Engineer: The surface our nanobody covers is a mostly helical stretch of a periplasmic heavy metal sensor from Chitinophagaceae, with both hydrophobic and charged side chains.

The target sequence is MGFFQKLLGGNKGGGKMADLLQTLITDLNLDQNQVAKLKEAFQSFKQQRQSIKSTGGDRSQIQQARAQMTQQMMGFLNDQQKQIFAANAAKYDGILHQE

The starting nanobody is QVQLVESGGGLVQAEGSLRLSCLVSGDVPDLLLIGWYRQAPGKQREFVARIILDDFIDYADSVRGRFTISKDNSKKTLYLQMGSLQPEDTAVYYCRLIVGGDYWGQGTQVTVSS

Co-folded model of the target and the binder:
Amino acid sequence: MGFFQKLLGGNKGGGKMADLLQTLITDLNLDQNQVAKLKEAFQSFKQQRQSIKSTGGDRSQIQQARAQMTQQMMGFLNDQQKQIFAANAAKYDGILHQE
Amino acid sequence: QVQLVESGGGLVQAEGSLRLSCLVSGDVPDLLLIGWYRQAPGKQREFVARIILDDFIDYADSVRGRFTISKDNSKKTLYLQMGSLQPEDTAVYYCRLIVGGDYWGQGTQVTVSS
């Protein structure tokens, strides 16, 4: 059991976030520049998450970091993409809050 | 225009190894959402492995521990190292890129004999 989790590169928490990122890129038909900007937004989120975890932060700080990533994304989406995102907001929240 | 060309398939004995390559050509600076799928005769195409934003690597349960996905952005090439191959791995293997569109290669046949 533990060996297979190490073999997966320690990205066990990436299932929900990886699914969200692929779903967003696909649903919004992000172009190459937008995907690069999404990567930047995600890297900023990852750094914040690491800092919050290392200082013993809580779930609300993680949720605030996710909200900041969403705000960054809105800055590079066009109007049609924003409409698609808004129409599917419950789906995107559901991916992150799968239990 | 974006084109994906798979190579490296062939006939291999059970427990053997193969390495697949997918060369991406066209105006794509980075391979940020790219992966492998496969389709056995008479079955639906299924997910095998993917790389997302250089941070996530996911595998289907059926191949976890036996297959390794990797890429070389400078060569615009995606790889799939397949080890401990079984007859159930026999399929056409496709590479898929999702950036500004959903692009598929033509596929490369992998046949694993018992």
């Amino acid at each position: 059991m533990g060996f297979f989790q190490k073999l997966l590169g320690g990205n066990k928490g990436g299932g929900k976030m990886a699914d969200l990122l692929q779903t967003l890129i696909t649903d919004l038909n992000l172009d190459q520049n937008q995907v690069a900007k999404l990567k930047e937004a995600f890297q900023s989120f990852k750094q914040q998450r690491q800092s919050i975890k290392s200082t013993g932060g809580d779930r609300s700080q993680i949720q605030q970091a996710r909200a900041q990533m969403t705000q960054q994304m809105m800055g590079f989406l066009n109007d049609q993409q924003k409409q698609i995102f808004a129409a599917n907001a419950a789906k995107y929240d559901g991916i992150l809050h799968q239990e | 225009q974006v084109q994906l060309v798979e190579s490296g398939g062939g006939l291999v004995q059970a427990e053997g190894s193969l390495r697949l390559s997918c060369l991406v050509s066209g105006d794509v600076p980075d391979l940020l959402l790219i992966g492998w799928y496969r389709q056995a005769p008479g079955k639906q195409r299924e997910f095998v492995a993917r790389i997302i934003l250089d941070d996530f690597i996911d595998y289907a349960d059926s191949v976890r521990g036996r297959f390794t996905i990797s890429k070389d952005n400078s060569k615009k090439t995606l790889y799939l190292q397949m080890g401990s191959l079984q007859p159930e791995d026999t399929a056409v293997y496709y590479c898929r890129l999702i950036v500004g569109g959903d692009y598929w290669g033509q596929g490369t046949q992998v046949t694993v004999s018992s």

Analyst: Every structure and outcome here is a computed prediction, untested by experiment. Numbering is sequential along each chain, with no antibody scheme. Each variant is compared with the baseline, the best design so far.

Engineer: The binder's Y59, in CDR2, has no steady contact with the target. Does Y59F help or hurt?

Analyst: Neither, by prediction, so the baseline stays. F59 makes no steady contact either, suggesting the hydroxyl matters little. Elsewhere, binder V99 gains contact with target V35, and binder D27 loses a backbone hydrogen bond to target Q32.

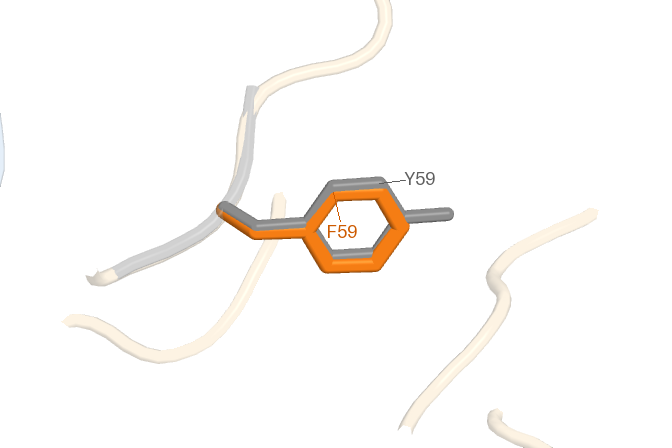
Y59F, with the old binder overlaid on the new pose, in the close-up colours of gray for old, orange for new and blue for target residues, though none is near enough here. Here and below, any dashes link polar atoms that lie close in one sampled model; the text counts only contacts that most of the models share.

Engineer: In CDR1, P29 rests against target Q32. Does P29S bind more tightly or more loosely?

Analyst: More tightly, as modelled, and it becomes the baseline. S29 forms two hydrogen bonds to Q32, one through the backbone. Serine offers a hydroxyl and a backbone NH that proline lacks, which probably suits the glutamine's amide.

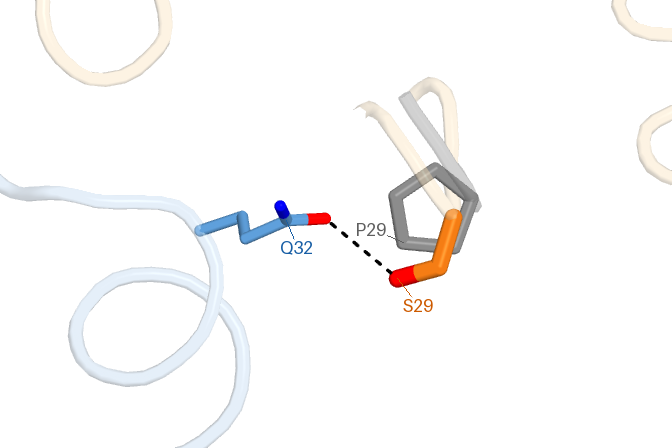
P29S beside target Q32.

Engineer: G100 in CDR3 shares a backbone hydrogen bond with target L30. Is G100F an upgrade or a downgrade?

Analyst: A large predicted downgrade, with no reliable bound structure. Such a close backbone approach may need glycine's small size or flexibility.

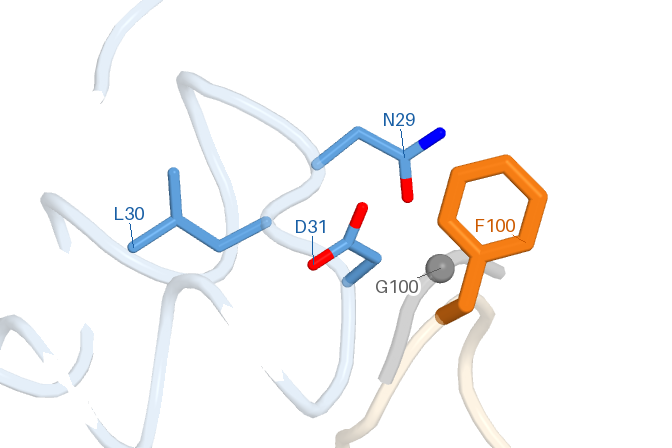
G100F with target N29, L30 and D31.

Engineer: The binder's L32, in CDR1, lies against target V35 and A36. Does L32S help or hurt?

Analyst: It is predicted to hurt. S32 only grazes target V35 and K39. A short polar side chain probably cannot cover this nonpolar spot as leucine does.

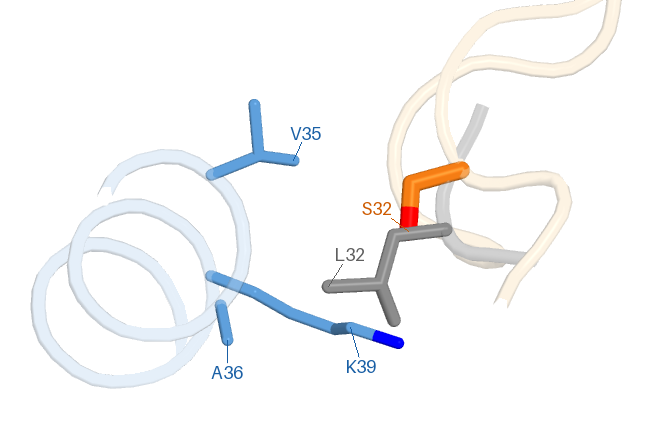
L32S with target V35, A36 and K39.

Engineer: L53 in CDR2 nestles against target L21 and K39. Is binding tighter or looser with L53T?

Analyst: Far looser, by prediction, and the complex has no dependable arrangement. Threonine is shorter and more polar, so it likely fails to fill the space between L21 and the lysine's hydrocarbon stem.

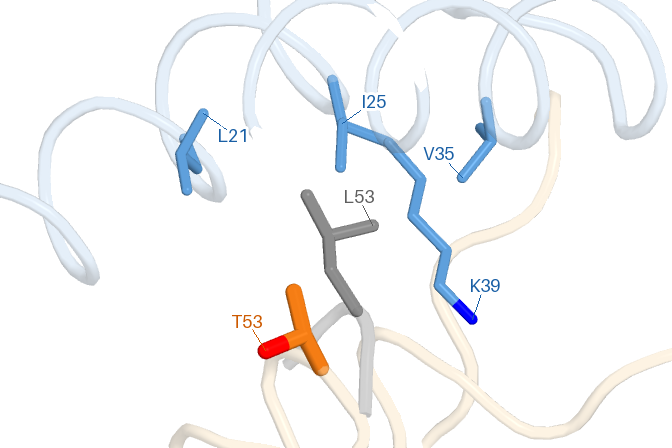
L53T overlaid on the earlier design's pose, with target L21, I25, V35 and K39.

Engineer: Back to binder L32, against target V35 and A36. Is L32W an upgrade or a downgrade?

Analyst: A predicted downgrade. W32 contacts target V35 and K39. That lysine trades its salt bridge with binder D54 for one with binder D55, and gains a backbone hydrogen bond with binder L53. Taken with the serine result, this suggests the position wants a medium-sized hydrophobic residue.

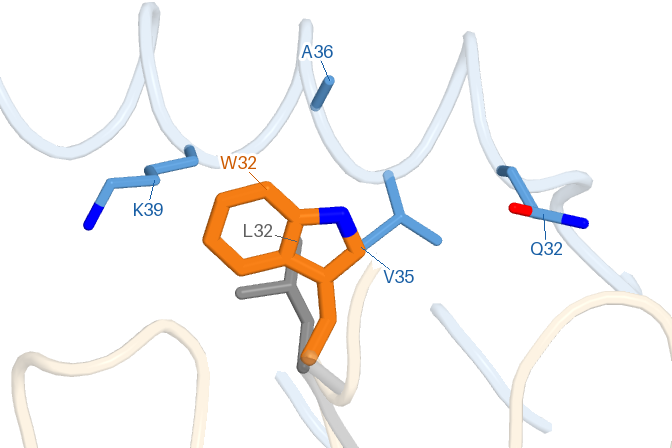
L32W with target Q32, V35, A36 and K39.

Engineer: D54 in CDR2 presses against target K39 and forms a salt bridge with it. Does D54E help or hurt?

Analyst: It hurts in the model. E54 keeps the salt bridge but loses the close packing. The charge is unchanged, so the extra methylene probably makes the fit less favorable.

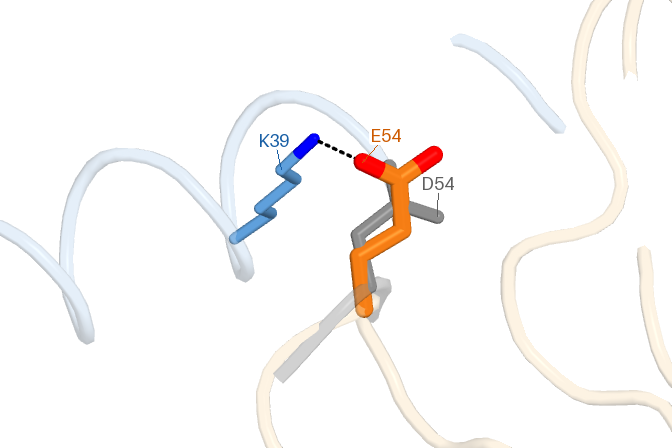
D54E beside target K39.

Engineer: The binder's D30, in CDR1, just brushes target Q32. Does D30I tighten or loosen binding?

Analyst: Neither; it is expected to bind about as well, and the baseline keeps D30. I30 only skims target Q32 and A36, apparently burying too little surface to matter.

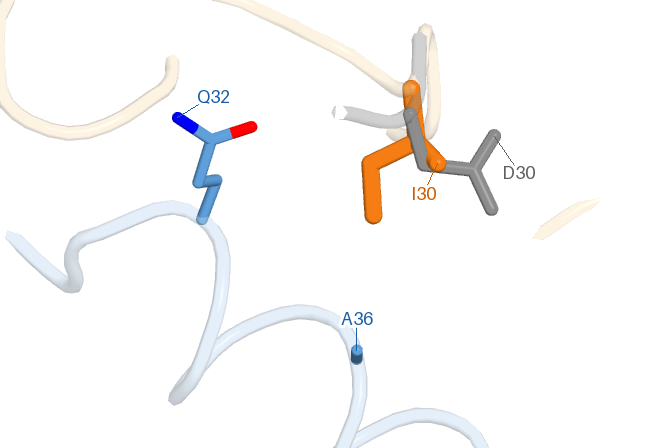
D30I with target Q32 and A36.

Engineer: L33 in CDR1 sits against target Q22 and I25. Is L33F an upgrade or a downgrade?

Analyst: A predicted upgrade, so the baseline is now P29S/L33F. F33 keeps both contacts and reaches target L21, V35 and L38, apparently filling a hydrophobic hollow more fully. Binder L32, I52 and L53 also gain contacts, with target K39, Q22 and F42 respectively.

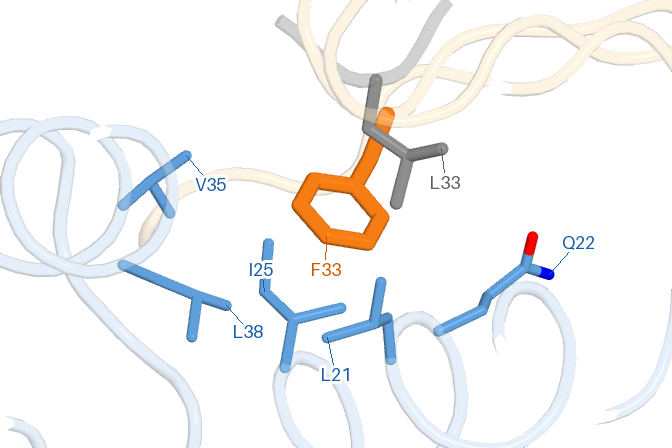
L33F with target L21, Q22, I25, V35 and L38.

Engineer: R50 in CDR2 touches target A18 and D19, with a salt bridge to D19 and a hydrogen bond to target Q22. Does R50K help or hurt?

Analyst: The prediction is that it hurts badly, leaving no trustworthy pose. Positive charge alone seems insufficient. Arginine's broad guanidinium group can engage two partners at once, which lysine's single amine may not manage here.

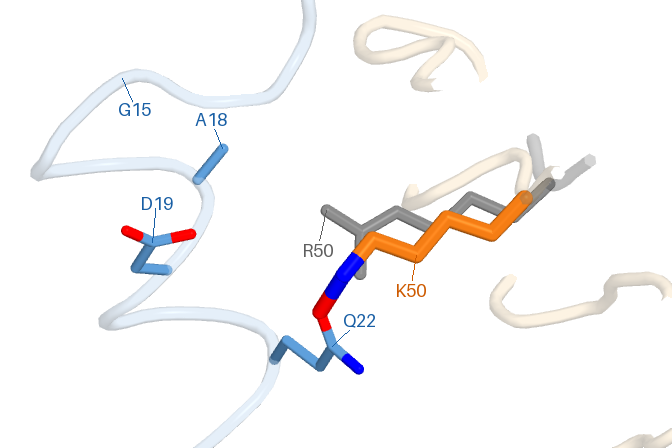
R50K with target G15, A18, D19 and Q22.

Engineer: In this baseline, binder D54 contributes its salt bridge to target K39. Is D54T a tighter or looser binder?

Analyst: Much looser, as computed, with no convincing bound structure. Threonine cannot form that bridge. Since glutamate also fell short, both charge and geometry probably matter.

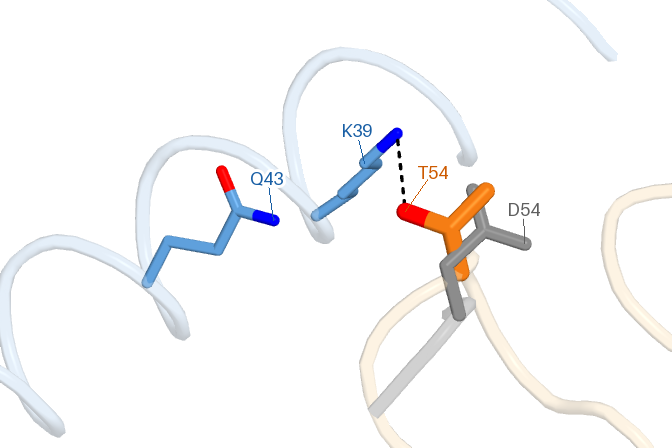
D54T with target K39 and Q43.

Engineer: I98 in CDR3 leans on target Q22 and I25. Is I98D an upgrade or a downgrade?

Analyst: A downgrade in the model. D98 still contacts I25 and adds a hydrogen bond to target T26, but no longer packs against Q22. Binder Y37 loses its hydrogen bond to Q22, and binder R50 its packing against target A18 and D19. The new bond probably cannot pay for those losses and a charge beside hydrophobic surface.

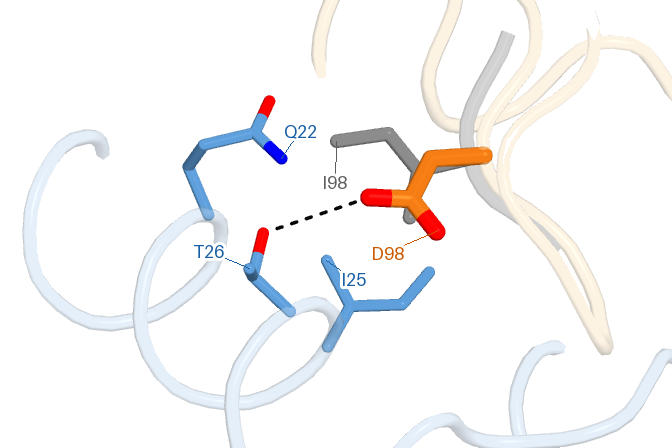
I98D with target Q22, I25 and T26.

Engineer: Binder D30 now has no steady target contact. Does D30F help or hurt?

Analyst: It is predicted to hurt greatly, and no pose can be relied on. The contacts don't explain this. Isoleucine was tolerated on the earlier baseline, so hydrophobicity alone is an unlikely cause.

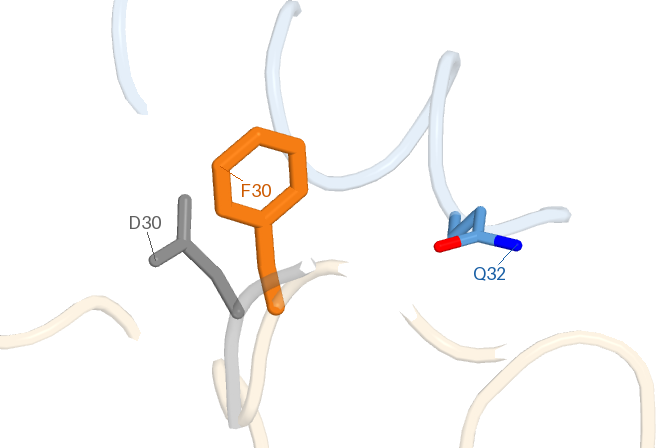
D30F near target Q32.

Engineer: I57 in CDR2 also lacks a steady target contact. Is binding tighter or looser with I57P?

Analyst: The model has it far looser. P57 scarcely reaches target G13. Binder L32, L53 and D54 gain contacts with target A36, L38 and K39 respectively, but binder F33 loses target L21 and V35, and binder R50 no longer packs against target D19. Proline may distort the backbone and shift the whole fit.

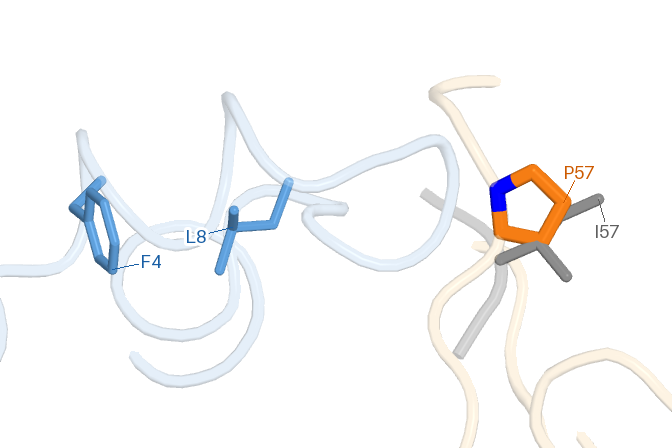
I57P with target F4 and L8.

Engineer: Consider D54E again, now with F33 in the binder and D54 bridging to target K39. Upgrade or downgrade?

Analyst: A large predicted downgrade, this time without a credible pose. Glutamate loses on both baselines, which supports the idea that aspartate's shorter reach fits here.

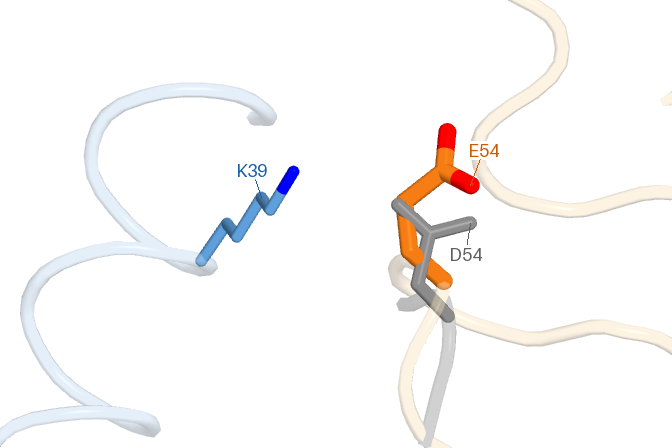
D54E with target K39.

Engineer: Binder F33 contacts target L21, Q22, I25, V35 and L38. Does F33S help or hurt?

Analyst: It hurts severely in the prediction, which finds no reliable complex. Serine would presumably leave most of the hydrophobic hollow empty.

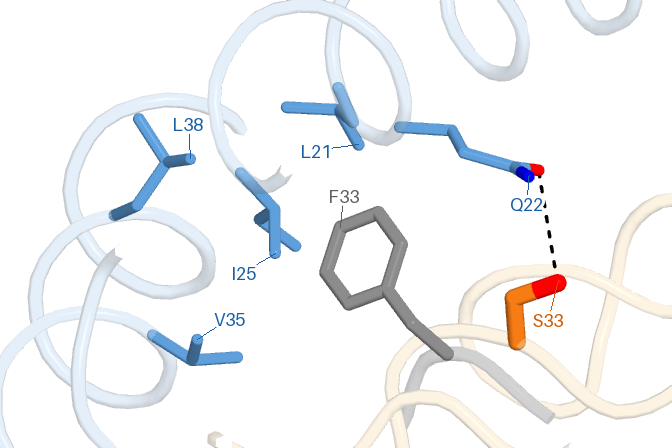
F33S with target L21, Q22, I25, V35 and L38.

Engineer: Binder L53 now lies against target L21, K39 and F42. Does L53D bind more tightly or more loosely?

Analyst: Far more loosely, as modelled, with the pose left uncertain. Even with a lysine nearby, aspartate fails as threonine did. This position most likely needs nonpolar bulk.

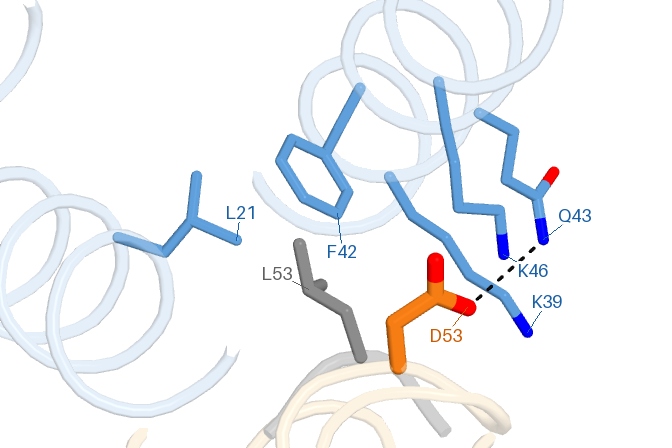
L53D with target L21, K39, F42, Q43 and K46.

Engineer: I34 in CDR1 makes no steady target contact. Is I34V an upgrade or a downgrade?

Analyst: A predicted upgrade, and it joins the baseline. V34 has no steady contact either, so the contacts offer no explanation. An effect on how the binder holds neighboring F33 is only a guess.

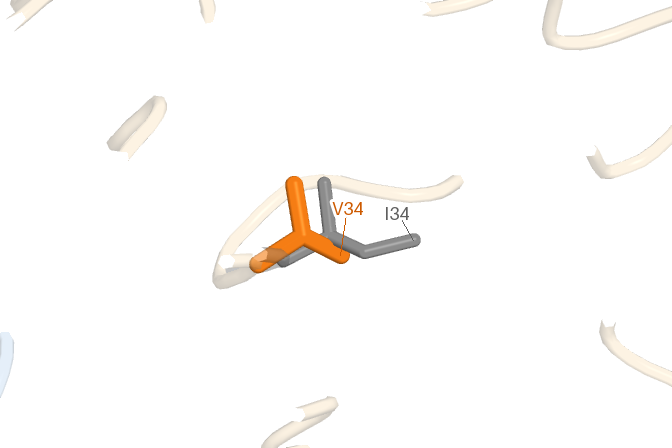
I34V, with no target residue near enough to draw.

Engineer: With V34 in place, binder F33 still meets target L21, Q22, I25, V35 and L38. Does F33S help or hurt here?

Analyst: Again it is predicted to hurt heavily, with no dependable pose. The dependence on hydrophobic bulk at this position seems to hold on either baseline.

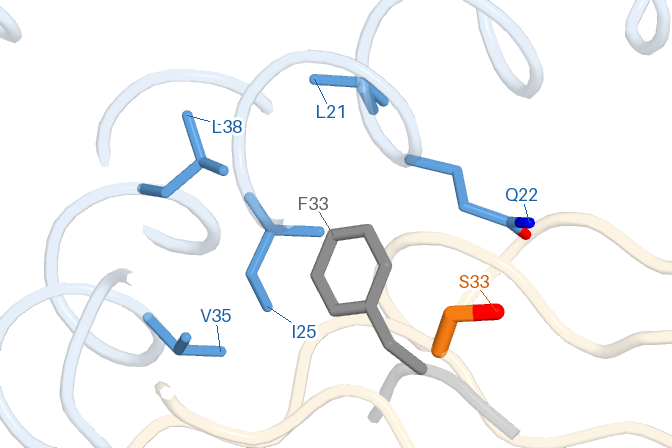
F33S overlaid on the earlier design's pose, with target L21, Q22, I25, V35 and L38.

Engineer: Which design comes out best?

Analyst: P29S/L33F/I34V. It is predicted to bind far better than the starting nanobody, and its interface is modelled with confidence.

Its sequence is QVQLVESGGGLVQAEGSLRLSCLVSGDVSDLLFVGWYRQAPGKQREFVARIILDDFIDYADSVRGRFTISKDNSKKTLYLQMGSLQPEDTAVYYCRLIVGGDYWGQGTQVTVSS

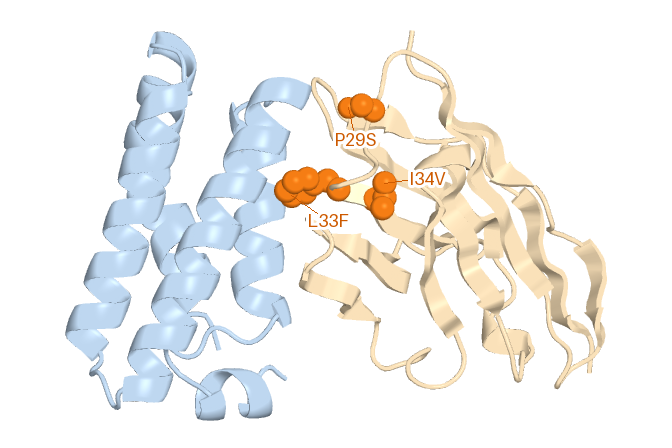
The whole final complex, with the target pale blue, the binder pale orange and the side chains that differ from the start as orange spheres.

Engineer: What does this target want from a binder?

Analyst: The predictions favor well-fitted hydrophobic side chains at the center. Binder F33 fills the hollow around target L21, I25, V35 and L38, while binder L32, L53 and I98 cover adjoining surface. Binder I52 and F56 also lie against target L21, though no variant tests them.

Around that center, they favor specific polar partners: binder R50 for target D19 and Q22, binder D54 for target K39, and binder S29 for target Q32. Binder D55, also unvaried, pairs with target Q43 and K46. Glycine is favored at binder position 100, where the backbones meet, and valine at binder position 34, for reasons that remain unclear.

They disfavor small or charged residues at the hydrophobic positions, large aromatics at binder positions 30, 32 and 100, and proline at 57. Keeping the charge is not enough either: the predictions prefer arginine to lysine at binder position 50, and aspartate to glutamate at 54.